# Nanobody substitutions against a cytochrome c domain

The target is a cytochrome c domain-containing protein from unclassified Alphaproteobacteria, and the binder is a nanobody with three binding loops, CDR1 to CDR3. All structures and outcomes here are computed predictions, not laboratory measurements.

Target sequence: MRGAPRAQHPRTRVIPVLAICVALCAAARADDADLGREVYDDFCVTCHGRDMVNPGGVTFDLRKFPKDDFERFRNAVLDGKPPAMPPWRDKISDDDLKVLWAYVRGGG

Starting nanobody: DVQLVESGGGLVQPGGSLRLSCAASESIASLNQVAWYRQGPGEQRELVAVIFYNGNILYADSVKGRFTISRDNAKNMVYLLMSNLRPEDTAVYYCNRGLKEPWGQGTQVTVSS

This is the structural model for those sequences.
């Protein structure tokens, strides 16, 4: 009679760890972008357009902003861009900036 | 919540001038921005001008040099002085805090020969 195979499980448990991490990251990013839309609608939408749809040539199209340059984004928002975009440093917190960035880099 | 009410529209000949008024129900000094938008027949609503909390101003290219936005915090008013008006400036004009519901009734500007 055949003996039992080894007790070893070669892939005991692949897995679900990676899937869980991906799901958590996706959920967190989606929640951040939803909060970021609220910040965008309070401070940015007038000039940059609903859902970042640029209203025609008067401002930078935020959909084209480099997606890997948070510090440039942060500095532009906090310090403003002459002549029109005012500094938002005293009105947008660092926490709000992070969720705003999630919204902007996500494309709306 | 602040209410914004537009007034001052009317019929004007090409080359003429009008001043639109935006009356706020509460202090405009506390608002981050106030903007004028317009919507012509069959068109989408478009930004005309914005004045920010610090006095910075942005104009749409189509009105730059002809329109002037200003603010009087003591009177809770924002104005749009429109000069050298053209038929394509014909629209309902709205003031708003930045594409926020609800919109006012707007004020009709008609530029016609």
């Amino acid at each position: 009679m055949r003996g039992a195979p080894r007790a070893q499980h070669p892939r005991t448990r692949v897995i679900p760890v990676l899937a869980i991490c991906v799901a958590l990251c996706a959920a967190a990013r989606a929640d951040d972008a939803d909060l970021g839309r609220e910040v965008y609608d309070d401070f940015c939408v007038t000039c940059h357009g609903r859902d970042m749809v640029n209203p025609g040539g008067v401002t930078f199209d935020l959909r084209k902003f480099p997606k890997d340059d948070f510090e440039r984004f942060r500095n532009a928002v906090l310090d403003g861009k002459p002549p029109a975009m005012p500094p938002w440093r005293d009105k947008i917190s660092d926490d709000d900036l992070k969720v705003l960035w999630a919204y902007v880099r996500g494309g709306g | 919540d602040v209410q914004l009410v537009e007034s001052g529209g009317g019929l004007v000949q090409p080359g003429g001038s009008l001043r639109l008024s935006c009356a706020a129900s509460e202090s405009i000094a506390s608002l981050n921005q106030v903007a004028w938008y317009r919507q012509g027949p069959g068109e989408q609503r478009e930004l005309v001008a914005v004045i920010f909390y610090n006095g910075n101003i942005l104009y749409a290219d189509s009105v730059k040099g002809r329109f002037t936005i200003s603010r009087d915090n003591a009177k809770n008013m924002v104005y749009l002085l429109m000069s050298n008006l053209r038929p394509e400036d014909t629209a309902v004009y709205y003031c708003n805090r930045g594409l926020k519901e609800p919109w006012g009734q707007g004020t009709q500007v008609t530029v016609s020969s």

The target's site combines a helical stretch, Asp41 to Cys47, with loop residues including Arg50, Pro55, Val58, Pro83 to Trp88, and Lys91. Numbering is sequential along each chain, without an antibody scheme. Every substitution is in the binder, and each variant is built on and compared with the best design so far, initially the starting nanobody.

## Tyr53 to Glu, Gly98 to Ala

Problem: What follows from Tyr53 to Glu in CDR2 with Gly98 to Ala in CDR3?

Solution: The pair is predicted to weaken binding greatly and is dropped. Tyr53 lies against the target's Pro86, Trp88 and Lys91 and hydrogen-bonds to the Pro87 backbone, while Gly98 only grazes the helix. The variant has no reliable placement. Losing the aromatic ring may be responsible, though neither substitution is tested alone.

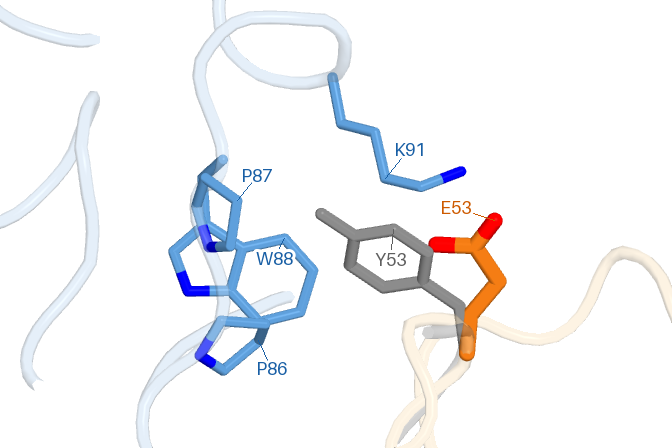
Tyr53 to Glu, laid onto the earlier pose near target Pro86, Trp88 and Lys91, with old side chains gray, new ones orange and target residues blue. These views use one predicted model apiece and draw its polar contacts as dashes; only those that persist from model to model count as bonds in the text.

## Asn54 to Ile

Problem: How does Asn54 to Ile in CDR2 fare?

Solution: It is expected to hurt badly and is discarded. Asn54 only brushes the target's Pro86 and Pro87, yet the model cannot dock the variant with confidence. Contacts do not explain this; branched isoleucine may distort the turn.

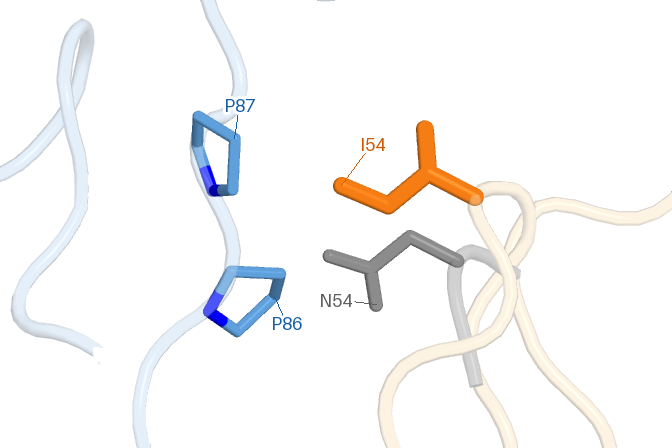
Asn54 to Ile beside target Pro86 and Pro87.

## Gly98 to Leu

Problem: What does Gly98 to Leu do in CDR3?

Solution: It is predicted to strengthen binding and is carried forward. Where glycine hardly reaches the helix, leucine packs against the target's Asp42 and Val45, and its backbone hydrogen-bonds to Thr46. The added packing apparently outweighs losing the salt bridge from binder Lys100 to target Asp42.

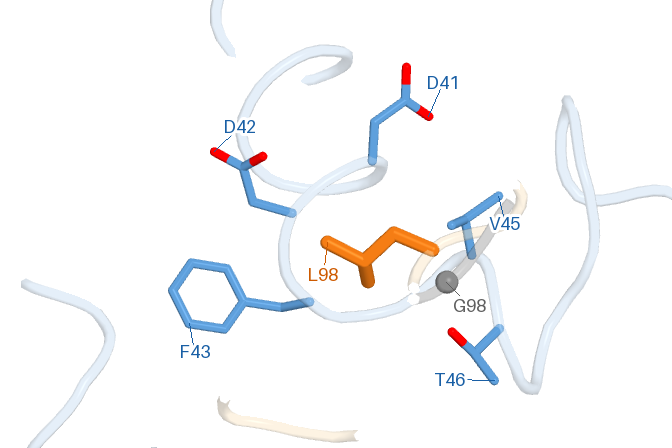
Gly98 to Leu beside target Asp42, Val45 and Thr46.

## Asn56 to Glu, Leu99 to Ile

Problem: What about Asn56 to Glu in CDR2 with Leu99 to Ile in CDR3?

Solution: This variant is far less likely to bind, by the model, and is set aside. Asn56 hydrogen-bonds to the target's Ala84 backbone, and Leu99 rests on its Val45 and Arg50. No dependable pose remains. Glutamate cannot donate a hydrogen bond as asparagine does, but isoleucine's branching could also matter.

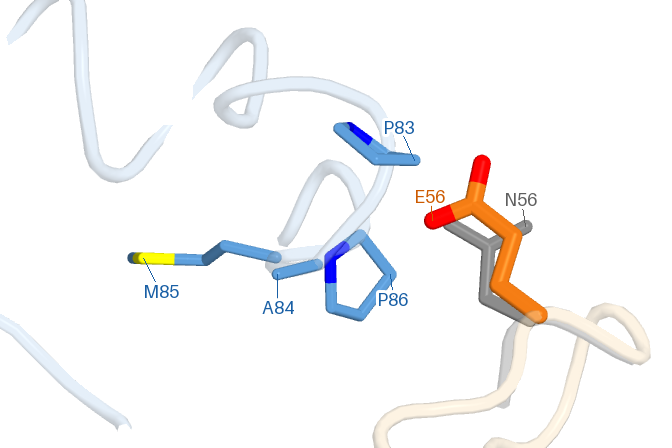
Asn56 to Glu near target Pro83 and Ala84.

## Asn54 to Gln, Leu98 to Met

Problem: How do Asn54 to Gln and Leu98 to Met fare together?

Solution: They are predicted to diminish binding sharply and are not kept. Gln54 reaches further than asparagine, meeting the target's Pro86, Trp88 and Pro87 backbone, but binder Tyr53 loses Pro86. Met98 keeps target Asp42 and loses Val45. The new contacts may come at the expense of better ones.

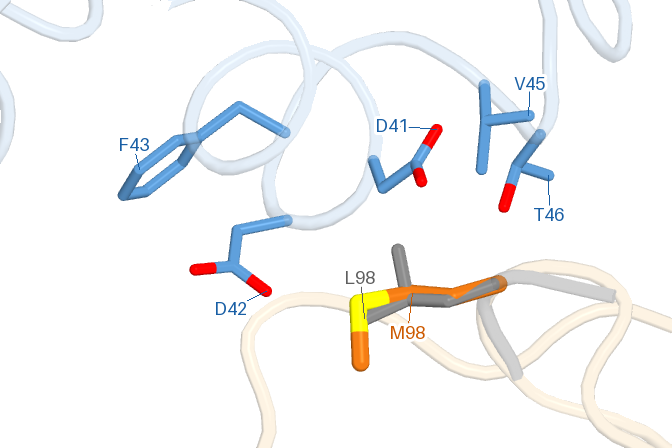
Leu98 to Met beside target Asp42, Val45 and Thr46.

## Val50 to Glu

Problem: What is the effect of Val50 to Glu in CDR2?

Solution: It is predicted to be very harmful and is dropped. Valine sits against the target's Thr46 and Cys47, whereas the glutamate variant finds no convincing position. Burying a charge against these uncharged residues is probably costly.

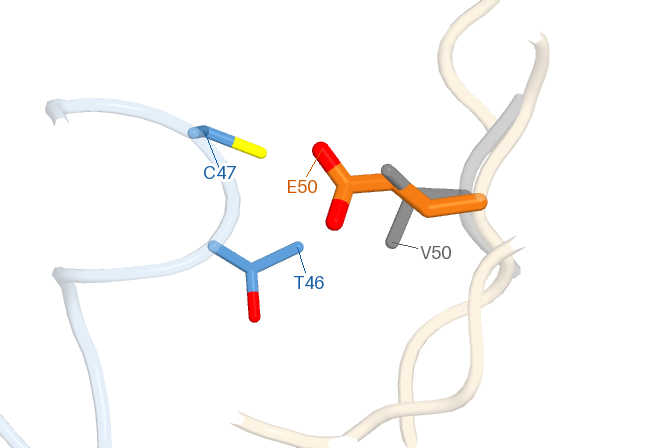
Val50 to Glu, laid onto the earlier pose near target Thr46 and Cys47.

## Ile57 to Leu, Leu99 to Tyr

Problem: What comes of Ile57 to Leu in CDR2 with Leu99 to Tyr in CDR3?

Solution: The pair is expected to help, and both are carried forward. Binder position 57 stays peripheral. Tyr99 retains leucine's contacts with target Val45 and Arg50 and adds Pro55. Rings pack well against proline, making tyrosine the likelier contributor, although contacts also shift elsewhere.

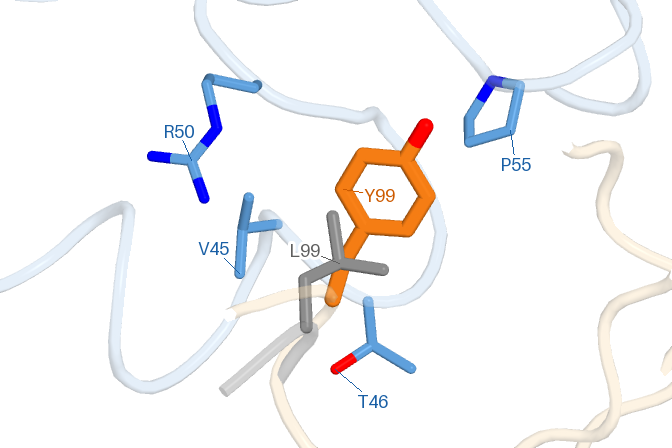
Leu99 to Tyr among target Val45, Arg50 and Pro55.

## Asn32 to Tyr, Asn56 to Tyr

Problem: What happens with Asn32 to Tyr in CDR1 and Asn56 to Tyr in CDR2?

Solution: Predicted binding is greatly weakened, so both are discarded. Asn32 touches the target's Trp88 and hydrogen-bonds to Lys91; Asn56 bonds to its Pro83 and Ala84 backbone. The variant cannot be placed reliably, perhaps because one or both rings are too bulky.

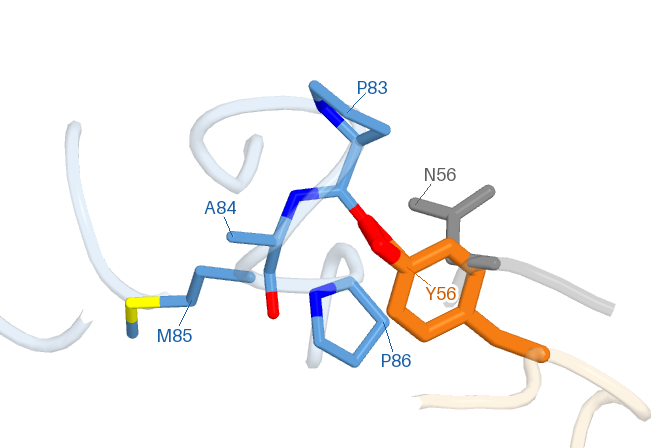
Asn56 to Tyr near target Pro83 and Ala84.

## Tyr53 to Trp, Leu98 to His

Problem: How does the model judge Tyr53 to Trp with Leu98 to His?

Solution: The pair is predicted to be harmless but brings no gain, so it is not adopted. Trp53 preserves the packing on target Pro86, Trp88 and Lys91 without tyrosine's hydrogen bond to Pro87, suggesting that the ring matters more. His98 exchanges packing on target Asp42 for a hydrogen bond to its backbone.

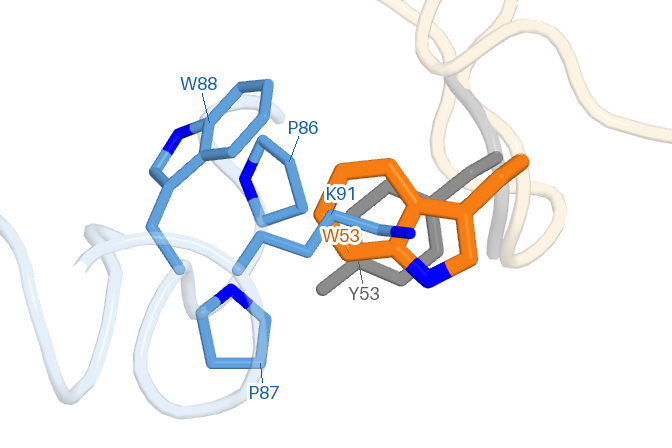
Tyr53 to Trp against target Pro86, Trp88 and Lys91.

## Tyr53 to Ile, Tyr59 to Arg

Problem: What do Tyr53 to Ile and Tyr59 to Arg do in CDR2?

Solution: They are expected to hurt severely and are dropped. No trustworthy pose emerges. Binder Tyr59 only skims target Val58, so suspicion falls on removing the ring that covers target Pro86 and Trp88, though arginine may contribute.

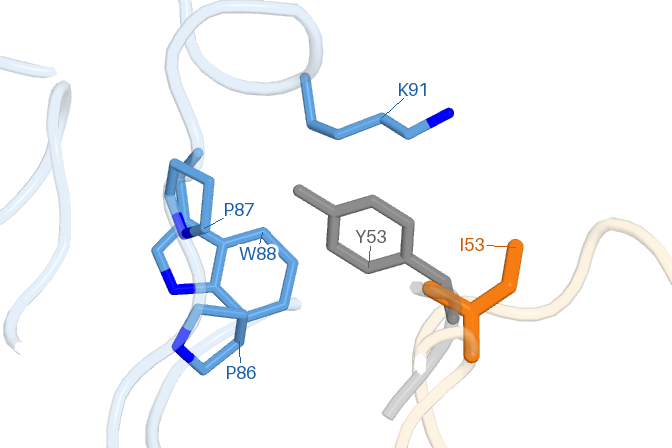
Tyr53 to Ile near target Pro86, Trp88 and Lys91.

## Leu57 to Phe, Tyr59 to Met

Problem: What about Leu57 to Phe with Tyr59 to Met, both in CDR2?

Solution: By the model, binding becomes far less likely, and neither is kept. The original residues scarcely touch target Ala84 and Val58, respectively, yet the variant's placement is uncertain. The contacts offer no explanation.

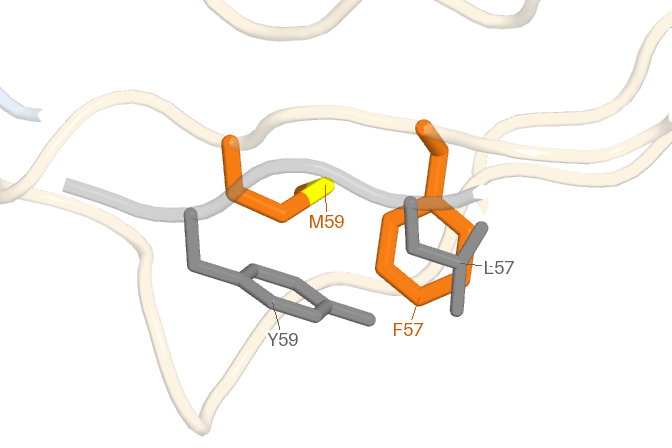
Leu57 to Phe and Tyr59 to Met, with no target residue close enough to draw.

## Ala35 to Val, Asn56 to Arg

Problem: What follows from Ala35 to Val in CDR1 with Asn56 to Arg?

Solution: The pair is predicted to be very harmful and is set aside. Ala35 grazes target Thr46, and Asn56 holds the target's Pro83 and Ala84 backbone. The model settles on no reliable pose. Arginine may be too long for that close fit, or valine may crowd its neighbours.

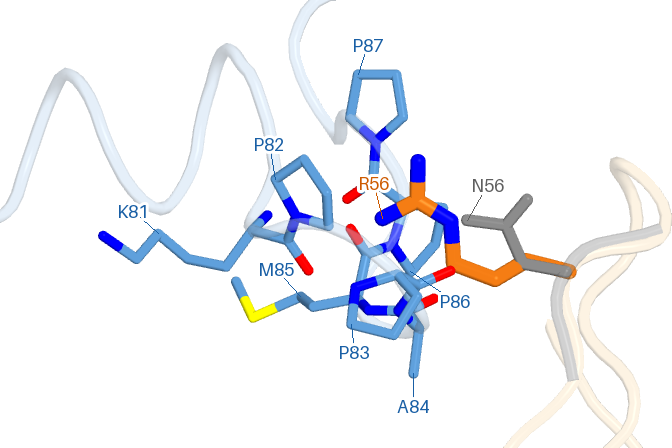
Asn56 to Arg, laid onto the earlier pose near target Pro83 and Ala84.

## Asn32 to Glu, Arg97 to Gly

Problem: How do Asn32 to Glu in CDR1 and Arg97 to Gly in CDR3 fare?

Solution: They are predicted to weaken binding and are dropped. Glu32 gains a salt bridge with target Lys91 and contact with Phe43. Gly97 keeps the backbone hydrogen bond to target Thr46, but binder Gln33 loses its own bond there. Glycine may loosen CDR3, or the salt bridge may not repay partly burying a charge.

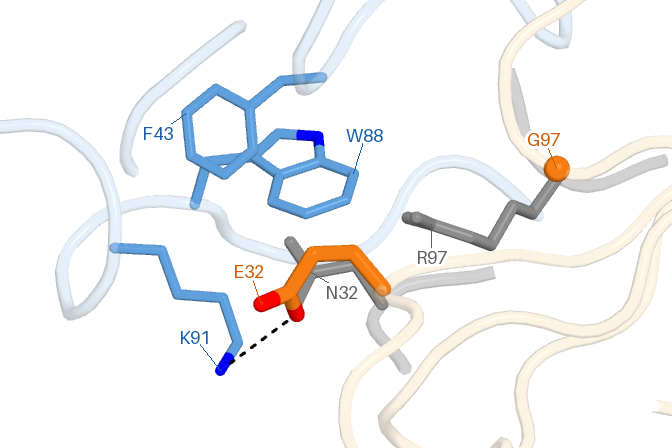
Asn32 to Glu and Arg97 to Gly, with target Phe43, Trp88 and Lys91.

## Asn32 to Arg, Tyr53 to Asp

Problem: What results from Asn32 to Arg with Tyr53 to Asp?

Solution: A steep drop in binding is predicted, and both are discarded. The original residues each contact target Trp88 and Lys91; the variant has no credible docking position. Arginine could repel Lys91, while aspartate offers no ring to pack.

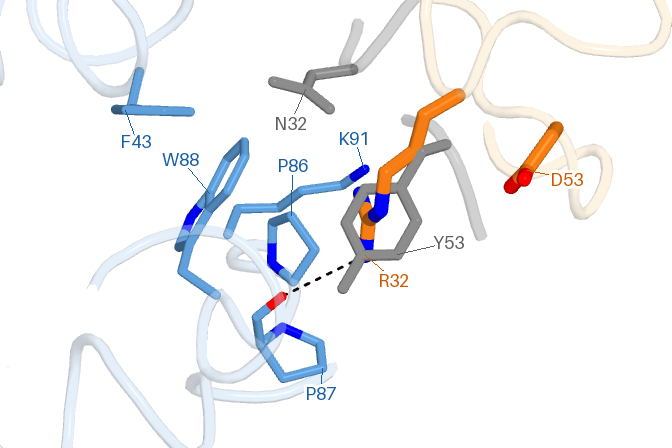
Asn32 to Arg and Tyr53 to Asp near target Pro86, Trp88 and Lys91.

## Leu98 to Ser, Lys100 to Leu

Problem: What do Leu98 to Ser and Lys100 to Leu do in CDR3?

Solution: The pair is predicted to boost binding and becomes the best design so far. Ser98 gives up packing on target Asp42. Leu100, however, settles against target Asp41, Val45 and Arg50, where lysine only brushed Arg50. Replacing a positive charge near arginine with nonpolar packing plausibly helps, though the substitutions are not separated.

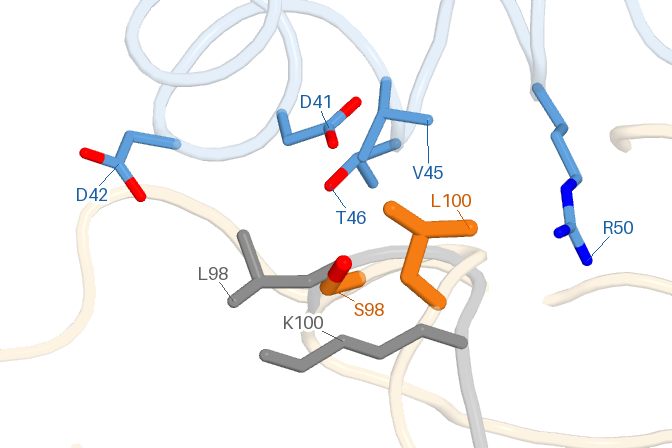
Leu98 to Ser and Lys100 to Leu beside target Asp41, Asp42, Val45 and Arg50.

## Asn32 to Leu

Problem: What does Asn32 to Leu do in CDR1?

Solution: Predicted binding is about unchanged, and asparagine stays. Leucine loses the hydrogen bond to target Lys91 but still packs on it and Trp88, and adds Phe43. Nonpolar contact seems to compensate for the bond.

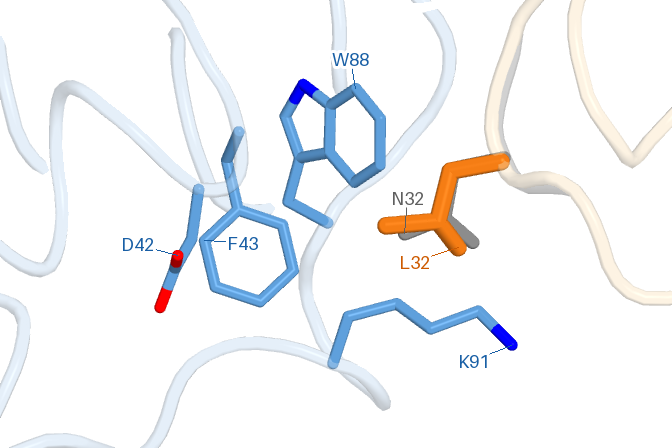
Asn32 to Leu among target Phe43, Trp88 and Lys91.

## Leu57 to Met, Leu58 to Trp

Problem: How do Leu57 to Met and Leu58 to Trp fare in CDR2?

Solution: They are expected to hurt greatly and are not kept. Met57 remains peripheral. Trp58 keeps target Ala84 and adds target Val58, but the binder's framework Leu47 loses target Pro55 and Val58, and its Tyr37 loses Thr46. The large ring may wedge the framework away.

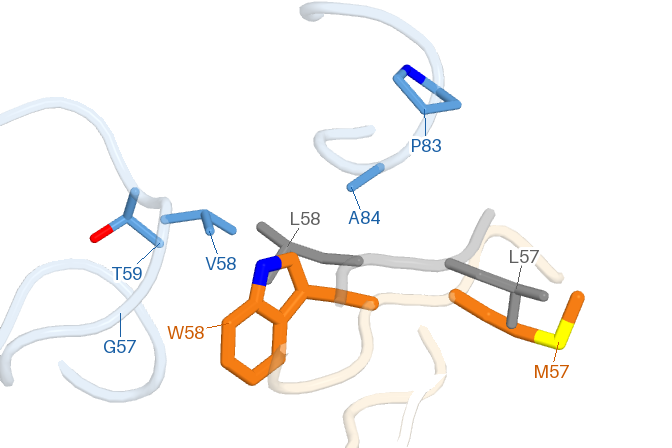
Leu57 to Met and Leu58 to Trp near target Val58, Pro83 and Ala84.

## What this target wants

The best design overall carries Ile57 to Leu, Gly98 to Ser, Leu99 to Tyr and Lys100 to Leu. It has a confidently modelled interface and is predicted to bind far better than the starting nanobody.

Final sequence: DVQLVESGGGLVQPGGSLRLSCAASESIASLNQVAWYRQGPGEQRELVAVIFYNGNLLYADSVKGRFTISRDNAKNMVYLLMSNLRPEDTAVYYCNRSYLEPWGQGTQVTVSS

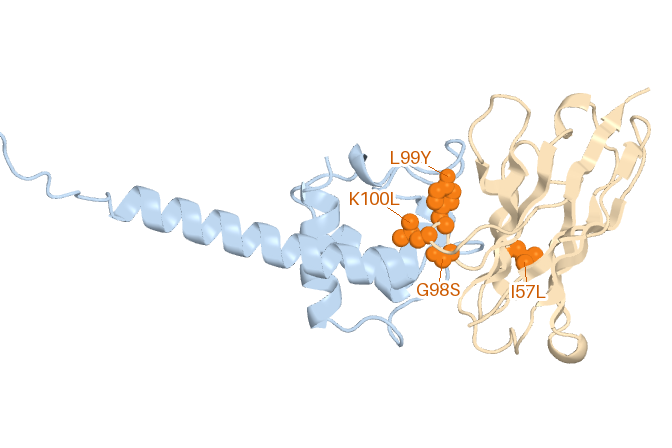
The final complex, with the target pale blue, the binder pale orange and side chains that differ from the start as orange spheres.

The predictions favor aromatic binder residues over the target's Pro86 and Trp88, supplied by Phe52 and either Tyr or Trp at 53. They also favor Tyr99 and Leu100 in CDR3, covering target Val45 and Arg50; with these present, small Ser98 suffices. Binder position 32 accepts Asn or Leu. Position 56 appears to need a compact hydrogen-bonding side chain for the target's Pro83 and Ala84 backbone, although it is only ever changed in pairs. Binder Gln33, Tyr37, Leu47, Val50 and the Arg97 backbone complete the grip around target Thr46 and Cys47.

The clearest substitutions to avoid are Val50 to Glu and Asn54 to Ile, each predicted to be very harmful alone. Paired variants also argue against losing the ring at binder position 53, enlarging 56 or 58, and replacing Tyr59. Neither a new salt bridge nor extra contacts guarantee stronger predicted binding.